An isoleucine on a strand of desulfoferrodoxin, from Bacteria candidate phyla, lay at the heart of this site, its hydrophobic side chain flanked in sequence by an arginine and a glutamate. The binder was an antibody Fv whose heavy and light chains both reached it. All structures and binding effects described here were computed, and none was tested by experiment.

Target: MAPLIKKAIDKNNLTDSERKHIPFITRIETEVTVFCGDGITHPMEDDHWIIFIELFKNGESVEKITLKKTDEPKAVFTLADISDTDTITAHAFCNLHGIWESL

Starting design: VH: QVQLQQSGPGLVKPSQTLSLTCTVAGGSIKSRYVITSWIRQPAGKGLEWIGRIDYDGSTDYNPSLKSRVTISVDTSKNQFSLRLSSVTAEDTAVYYCAREYLWINRRPGYMAVWGKGTTVTVSS VL: AIRMTQSPSSLSASVGDRVTITCQASQDIRRFLNWYQQKPGKAPKLLIYVASLRVTGVPSRFSGSGFGTDFTFTISSLQPEDIATYYCQQSRSLPLTFGQGTKLEIK

Predicted complex (target, then binder):
């Protein structure tokens, strides 16, 4: 059974849980940065942290970065060939609250 | 690496139109993820945002300048232009163009690449 | 328009000091706050974007934090090459607006 991927219910009105868990994506040139979350920084603690951040291009995984509990809830990727028609998404896996997809 | 190359006259007489250009080198302007902004800075003073344009010609202007400003794009030349009409001494400043990167799925953005600036003096 | 107020307007510090500059927005801008460094005679340079993300190549002594209306920019150990004016800038709503700047000098 495929893992349940959680998404924002109303992307214009995020709940506090969604703001903490929904990763957001930024870019400068070929550098794509994904930060968890969109409005509230997710904790990185012994019992509650982001295990990995994974970047997708058009639904296909580009790279998955595993985080340590001492890291910021952030991952930096290099992605050279992004066109305007490409869809860039990210997943963040919280050890307690599951996998969340970017808006 | 993307660079912004600015050009335009440095001296403009009062009541005339200031006209500046900004050419993008080493990168494409045809992207929904980048916008060109124009910013000015009077000597010894802070920064004032003038407006911005995307490659399809959509513009946003600072309300303080909206009646006098036109920003345009020529995609065949990778070039953006700023025109400011009816200038006075108060328009004397360094004028910058900047490449603004937008957040994927969200706006607004951040100005990651700046031109070197064009010093414009408005004087008789 | 959203007003951005920086504090202090100027400061002098010694090499190795921790330097803190604050920026306050007149209304909630969430994390949509950028920090620029402008050295004399040069264009501004983006250092920190989205409140806390450091541009690649910017030294780790530079950091930013904040959410909502109150933001902080920190240089953990001041270096001689950090002489500049620093500006915050909000990107939540148009027109885009900058703080008035903080001029940093070395004692």
């Amino acid at each position: 059974m495929a893992p349940l991927i959680k998404k924002a219910i109303d992307k214009n009105n995020l709940t506090d849980s969604e703001r903490k868990h929904i990763p957001f994506i930024t870019r400068i040139e070929t550098e794509v940065t994904v930060f968890c979350g969109d409005g509230i920084t997710h904790p990185m603690e012994d019992d509650h942290w982001i295990i990995f951040i994974e970047l997708f291009k058009n639904g296909e995984s580009v790279e998955k970065i595993t985080l340590k509990k001492t890291d910021e809830p952030k991952a930096v990727f290099t992605l050279a060939d992004i066109s305007d028609t490409d869809t860039i998404t990210a997943h963040a896996f919280c050890n307690l609250h599951g996998i969340w997809e970017s808006l | 690496q993307v660079q912004l190359q600015q050009s335009g006259p440095g001296l403009v007489k009062p009541s005339q139109t200031l006209s500046l250009t900004c050419t993008v080198a080493g990168g494409s302007i045809k992207s929904r993820y980048v916008i060109t902004s124009w910013i000015r800075q009077p000597a010894g003073k802070g920064l004032e945002w003038i407006g911005r344009i995307d490659y399809d010609g959509s513009t946003d202007y600072n309300p303080s300048l909206k009646s006098r400003v036109t920003i345009s794009v020529d995609t065949s030349k990778n070039q953006f232009s700023l025109r400011l009409s009816s200038v006075t001494a108060e328009d004397t400043a360094v004028y910058y163009c900047a490449r603004e990167y937008l957040w994927i799925n969200r706006r607004p953005g951040y100005m990651a690449v700046w031109g070197k600036g064009t010093t414009v003096t408005v004087s008789s | 328009a959203i007003r951005m107020t920086q504090s202090p307007s100027s400061l002098s510090a010694s090499v190795g000091d921790r330097v803190t500059i604050t920026c306050q927005a007149s209304q909630d801008i969430r994390r949509f706050l950028n920090w620029y460094q402008q050295k004399p005679g040069k264009a501004p340079k983006l250092l920190i974007y989205v409140a806390s993300l450091r541009v690649t190549g910017v030294p780790s002594r530079f950091s930013g934090s904040g959410f909502g209306t109150d933001f902080t920019f920190t240089i953990s150990s001041l270096q001689p090459e950090d002489i500049a004016t620093y500006y915050c800038q909000q990107s939540r709503s148009l027109p885009l607006t900058f703080g008035q700047g903080t001029k940093l000098e070395i004692k």

Binder residues carry H: or L: for the heavy or light chain, and target residues have no prefix. Numbering runs sequentially along each chain.

## Step 1: L:Y49V

The framework replacement L:Y49V was predicted to diminish binding sharply. The tyrosine had rested against T26 and I28, the central isoleucine. With valine, the binder could not be placed reliably, perhaps because so short a side chain could not span that patch.

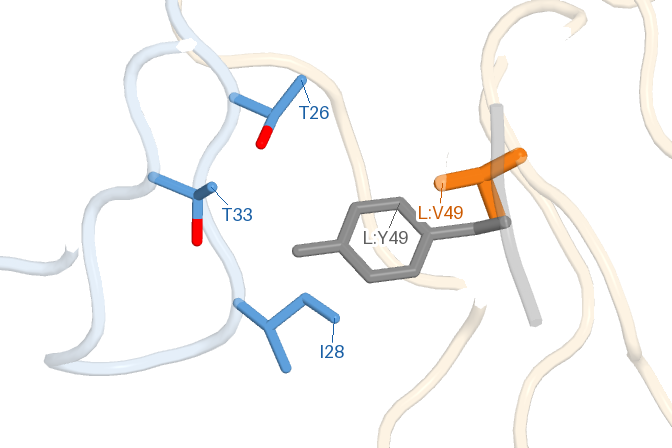
L:Y49V, with the old side chain in gray, the new one in orange and target residues T26, I28 and T33 in blue. Only one of the repeated predictions is pictured each time, with dashes for its possible hydrogen bonds; the text goes by what most predictions agree on, which may be fewer bonds.

## Step 2: H:Y101K

With H:Y101K in CDR-H3, computed binding went far down. The tyrosine had covered I28 and E29 and hydrogen-bonded to E29. Lysine could in principle pair with that glutamate, but no dependable complex emerged, suggesting that charge was a poor substitute for the ring.

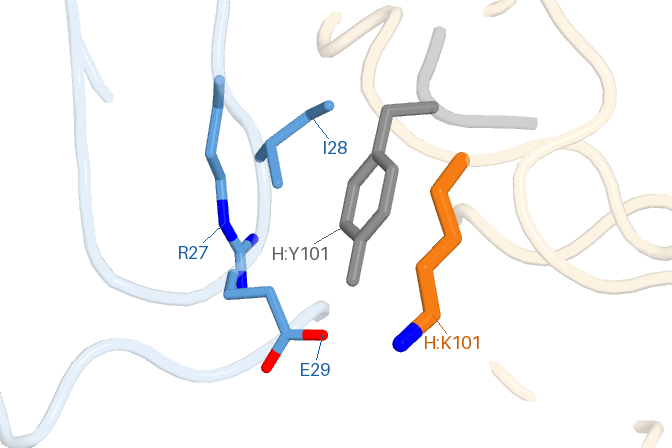
H:Y101K beside R27, I28 and E29.

## Step 3: H:Y110T

The modelled interface deteriorated badly with H:Y110T, also in CDR-H3. Tyrosine had lain against R27 and I28 and hydrogen-bonded to the R27 backbone. Threonine kept a hydroxyl but probably lacked the reach, and the binder's position became uncertain.

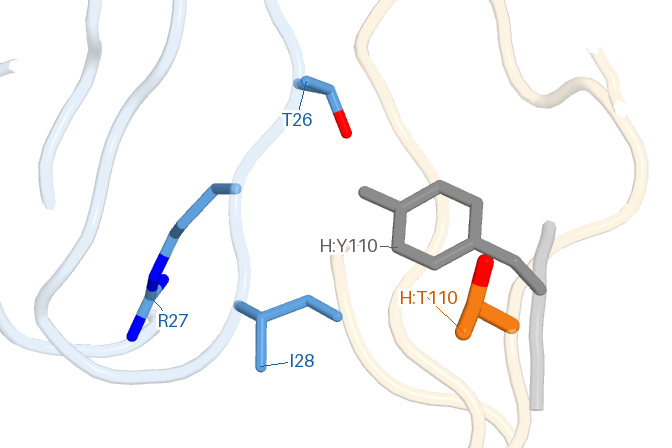
H:Y110T beside T26, R27 and I28.

## Step 4: L:R31I and L:F32Y

Together, L:R31I and L:F32Y in CDR-L1 were predicted to boost binding, and both were carried forward. L:R31 had leaned on F24, whereas isoleucine met D38. L:F32 had no stable contact, while tyrosine just brushed D38. The gain came despite L:R30 nearing the like-charged R19, and neither replacement could be credited alone.

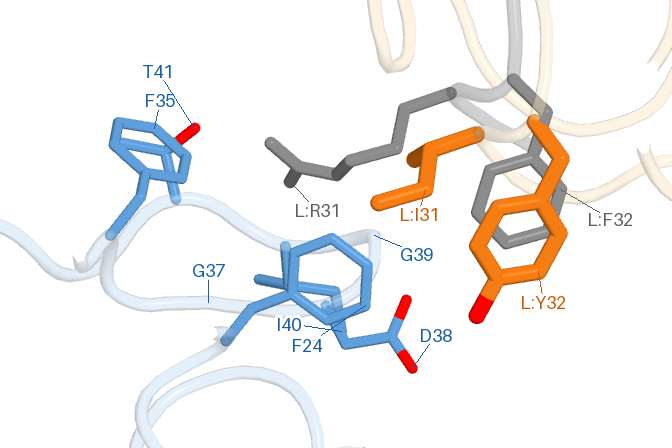
L:R31I and L:F32Y near F24, F35, D38 and G39.

## Step 5: H:D56S

H:D56S in CDR-H2 was superior by the score and joined the best design so far. Neither aspartate nor serine held a lasting contact with the target, so the contacts did not explain the gain. Shedding a negative charge may have suited a site rich in acidic residues.

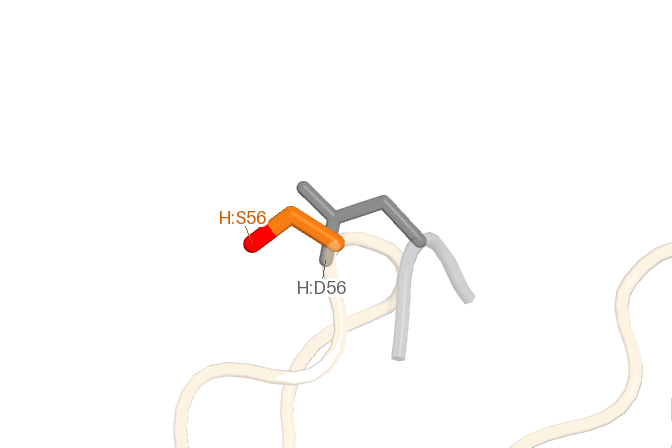
H:D56S, with no target residue near enough to draw.

## Step 6: H:V34Y

The predicted effect of H:V34Y in CDR-H1 was strongly negative. Valine had made no regular contact, and tyrosine only grazed R27. Across the interface, L:I31 traded F35 and D38 for G39, and L:V50 lost F35. The added bulk may have disturbed how the Fv sat.

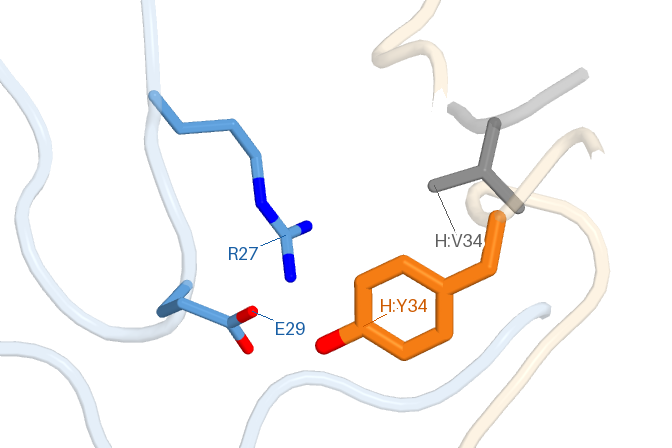
H:V34Y near R27 and E29.

## Step 7: H:Y101N

H:Y101N sent computed binding steeply down. Tyrosine had been lying against I28 and E29, and asparagine left no trustworthy arrangement of the complex. As with lysine, the likely problem was the loss of a broad aromatic surface.

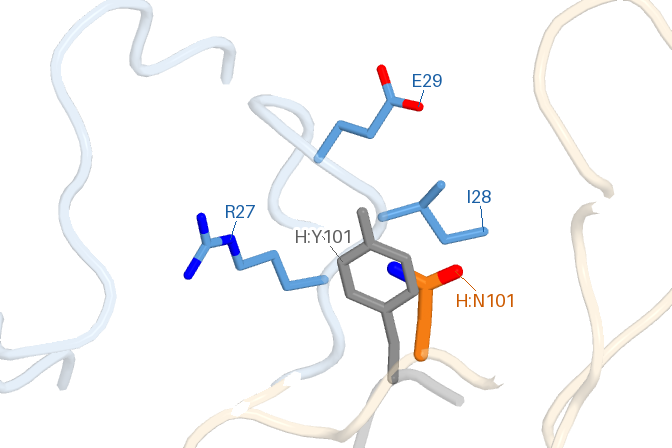
H:Y101N beside R27, I28 and E29.

## Step 8: H:R32Y and H:R107Y

Combining H:R32Y in CDR-H1 with H:R107Y in CDR-H3 was far inferior by the score. H:R32 had skimmed the loop at D84, T85 and D86, and tyrosine settled onto D84. Neither H:R107 nor its replacement engaged the target steadily. Losses elsewhere included the hydrogen bond from H:Y33 to the D86 backbone. Removing positive charge near an acidic loop may have hurt, but the two replacements were not separated.

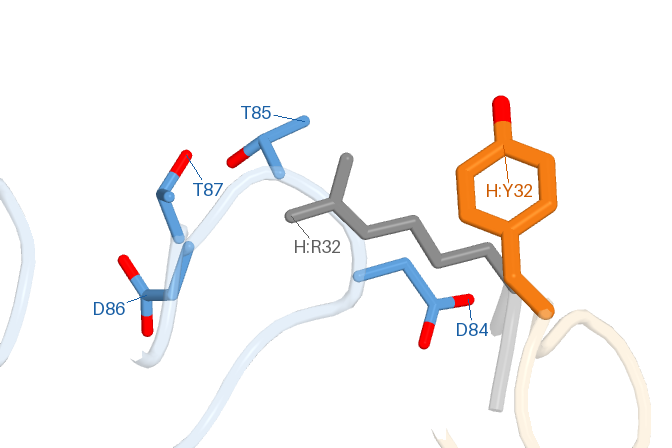
H:R32Y beside D84, T85, D86 and T87.

## Step 9: L:Y49L

With L:Y49L, the modelled interface deteriorated greatly. Leucine kept the tyrosine's contact with T26 but not with I28, while L:I31 and L:V50 both lost F35. New heavy-chain contacts with E29 did not compensate. In this design, an aliphatic side chain seemed unable to stand in for the ring.

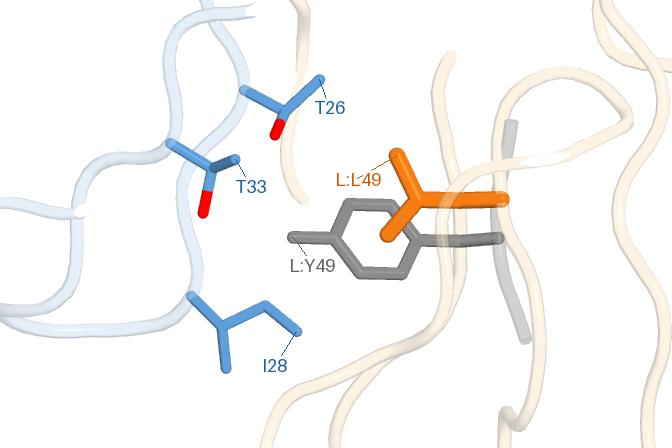
L:Y49L beside T26, I28 and T33.

## Step 10: L:Y32K

Computed binding went down with L:Y32K. Tyrosine had lightly touched D38, but lysine formed no lasting contact despite its complementary charge. L:I31 and L:V50 again lost F35, which may have contributed.

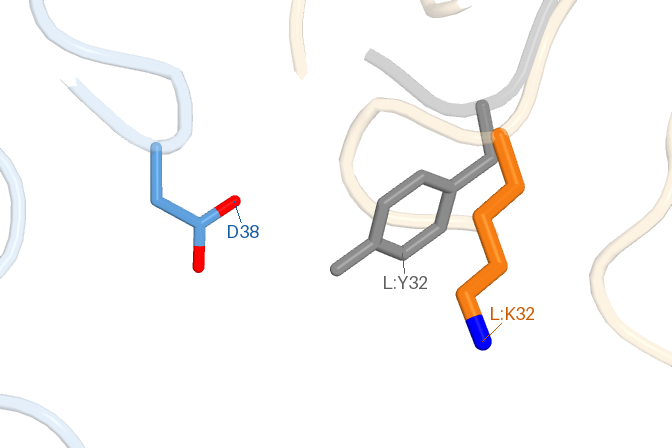
L:Y32K near D38.

## Step 11: L:L53R

L:L53R in CDR-L2 was predicted to diminish binding greatly. Leucine had nestled against T26, T33 and F35, of which arginine kept only F35. New hydrogen bonds elsewhere did not rescue the design. This patch of strand residues probably suited a compact hydrophobic group better than a long, charged one.

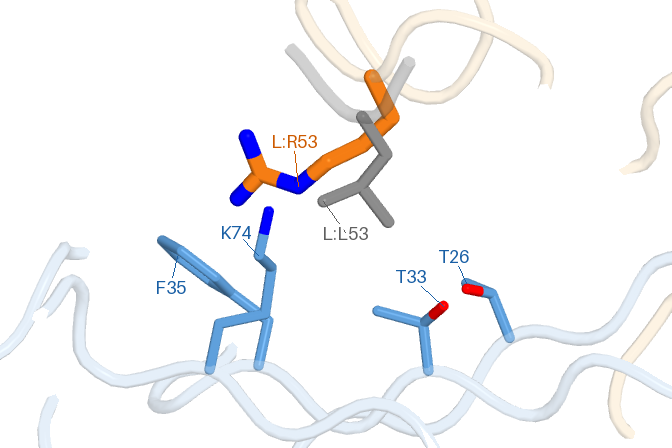
L:L53R among T26, T33, F35 and K74.

## Step 12: L:Y49F

L:Y49F had a negative predicted effect. Phenylalanine preserved the contacts with T26 and I28, although L:T56 lost E31. The setback was smaller than with leucine, suggesting that the ring did much of the work in this design and the hydroxyl added something.

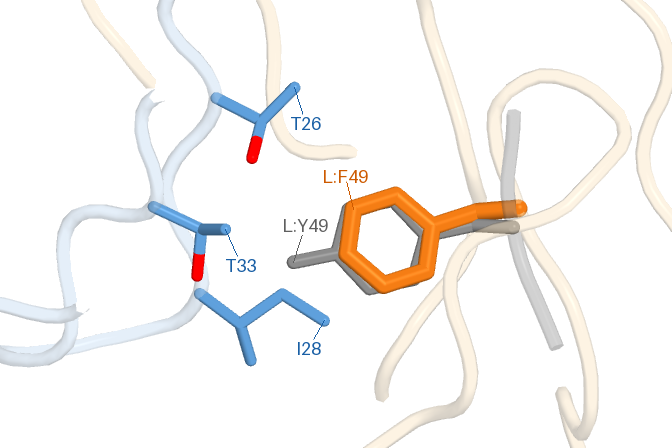
L:Y49F beside T26, I28 and T33.

## Step 13: L:I31F

L:I31F proved much inferior by the score. Isoleucine had sat against F35 and D38. Phenylalanine reached F24, D38 and G39 but gave up F35, as did L:V50. The larger, rigid ring may have fitted poorly where strand met loop.

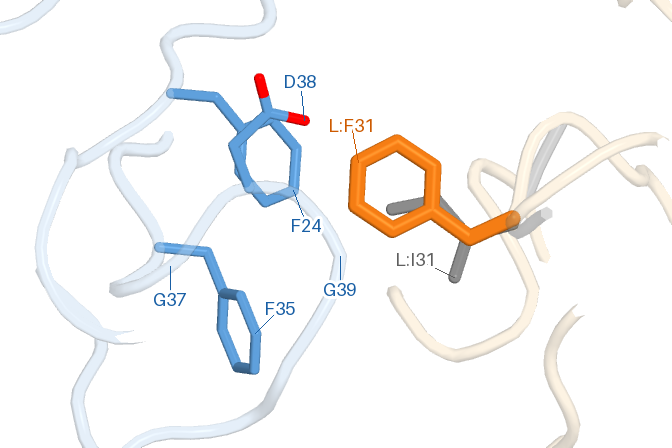
L:I31F near F24, F35, D38 and G39.

## Step 14: H:W103V

With H:W103V in CDR-H3, the modelled interface improved greatly, making this the best design so far. Tryptophan had pressed against F24 and T26, whereas valine only grazed I25. Its neighbours gained, however: H:N105 hydrogen-bonded to the I88 backbone, and H:R106 formed a salt bridge with D38.

Removing the bulky ring plausibly let the loop settle more favorably. The gain came even though L:I31 and L:V50 lost F35 and H:R99 approached the like-charged R27, so those F35 contacts were evidently not indispensable.

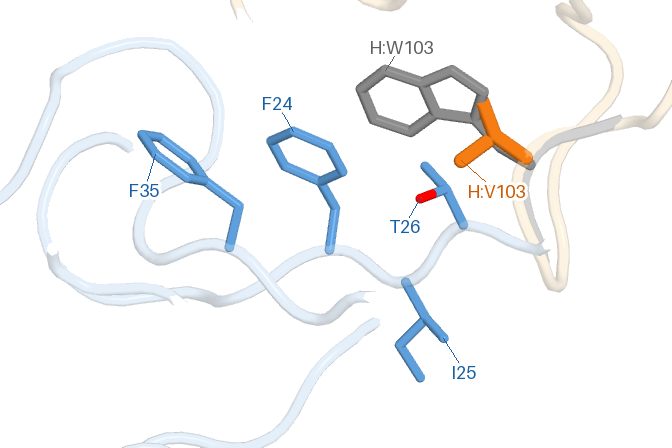
H:W103V near F24, I25, T26 and F35.

## Step 15: L:Y49L

Repeated on the design carrying H:V103, L:Y49L left computed binding about unchanged and was not kept. Leucine still touched T26 but lacked the tyrosine's hydrogen bond to it and its contact with I28. L:L53 also lost T26 and T33. The contrast with step 9 suggested that the new CDR-H3 contacts had made the interface less dependent on this tyrosine.

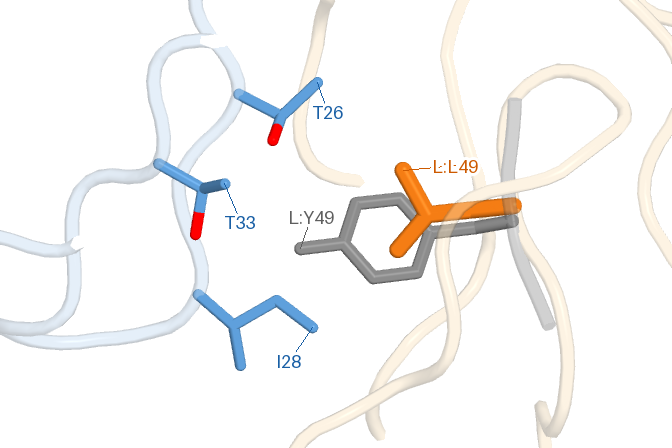
L:Y49L with T26, I28 and T33.

## Step 16: H:Y33D and L:V50T

The predicted effect of H:Y33D in CDR-H1 with L:V50T in CDR-L2 was roughly neutral, and neither was carried forward. H:Y33 had contacted I82 and hydrogen-bonded to the D86 backbone, while aspartate merely brushed R27. Threonine, similar in shape to valine, stayed against F24. The contacts did not explain why the losses cost so little.

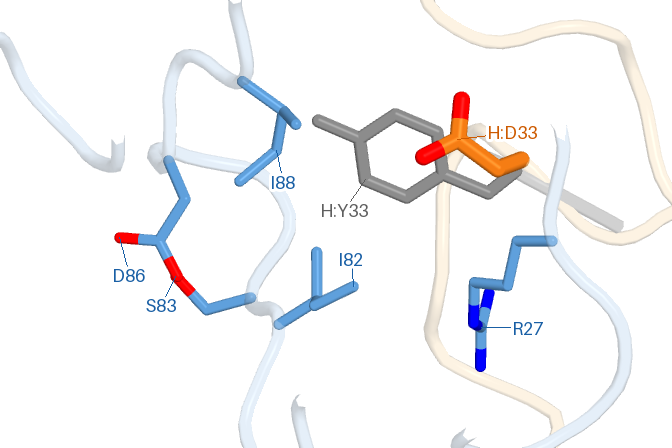
H:Y33D near R27, I82, D86 and I88.

## Step 17: H:Y110D and L:R30L

Computed binding dropped heavily with H:Y110D and the CDR-L1 replacement L:R30L. Aspartate lost the tyrosine's hold on T26, R27 and I28, including the backbone hydrogen bond. Leucine exchanged a salt bridge with D38 for contacts with R19 and G39. The binder shifted, and heavy-chain contacts with I82 and D84 disappeared. Either replacement could have been responsible, though step 3 had also pointed to a need for H:Y110.

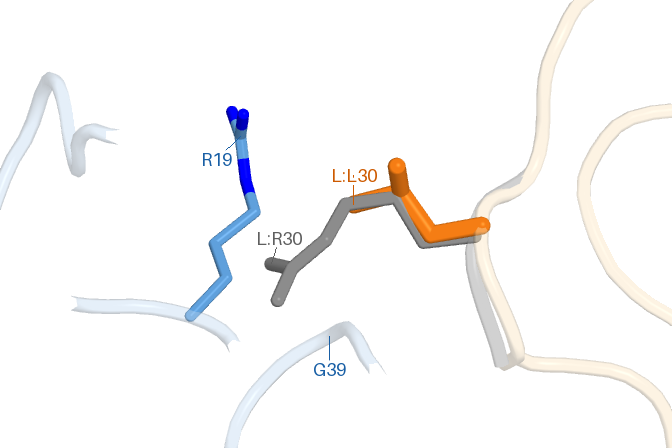
L:R30L near R19 and G39, with the old binder laid onto the new pose.

## What this target wants

The best design overall came from step 14 and carried L:R31I, L:F32Y, H:D56S and H:W103V. It was far superior to the start by the score, and its interface was predicted with confidence.

Final design: VH: QVQLQQSGPGLVKPSQTLSLTCTVAGGSIKSRYVITSWIRQPAGKGLEWIGRIDYSGSTDYNPSLKSRVTISVDTSKNQFSLRLSSVTAEDTAVYYCAREYLVINRRPGYMAVWGKGTTVTVSS VL: AIRMTQSPSSLSASVGDRVTITCQASQDIRIYLNWYQQKPGKAPKLLIYVASLRVTGVPSRFSGSGFGTDFTFTISSLQPEDIATYYCQQSRSLPLTFGQGTKLEIK

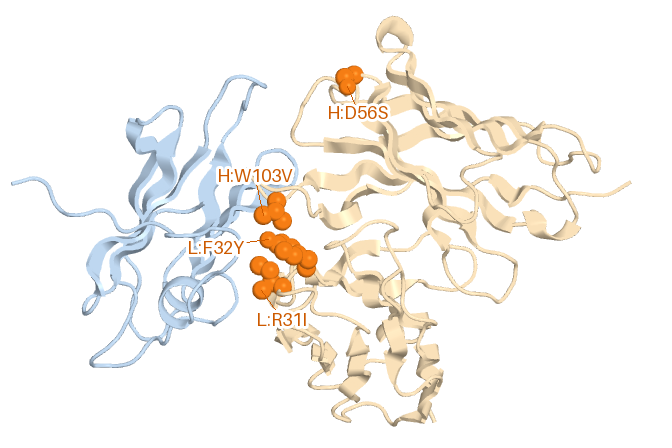
The whole final complex, with the target pale blue, the binder pale orange and side chains that differ from the start as orange spheres.

The predictions favored aromatic cover over the stretch from T26 to E29. H:Y101 and H:Y110 combined ring packing with hydrogen bonds, and every design that replaced either fared much worse. Tyrosine was also preferred at L:Y49, although leucine was tolerated once H:V103 was present. Beside this core, medium-sized hydrophobic residues were favored: L:L53 over arginine, and L:I31, which arrived together with L:Y32, over phenylalanine.

In CDR-H3, the predictions preferred the small H:V103, with H:N105 reaching the target backbone and H:R106 joining L:R30 at D38. They also preferred neutral H:S56 to aspartate, away from direct contact. The changes to avoid were stripping the central heavy-chain rings, adding bulk at H:V34 or L:I31, and putting a positive charge at L:L53 or L:Y32.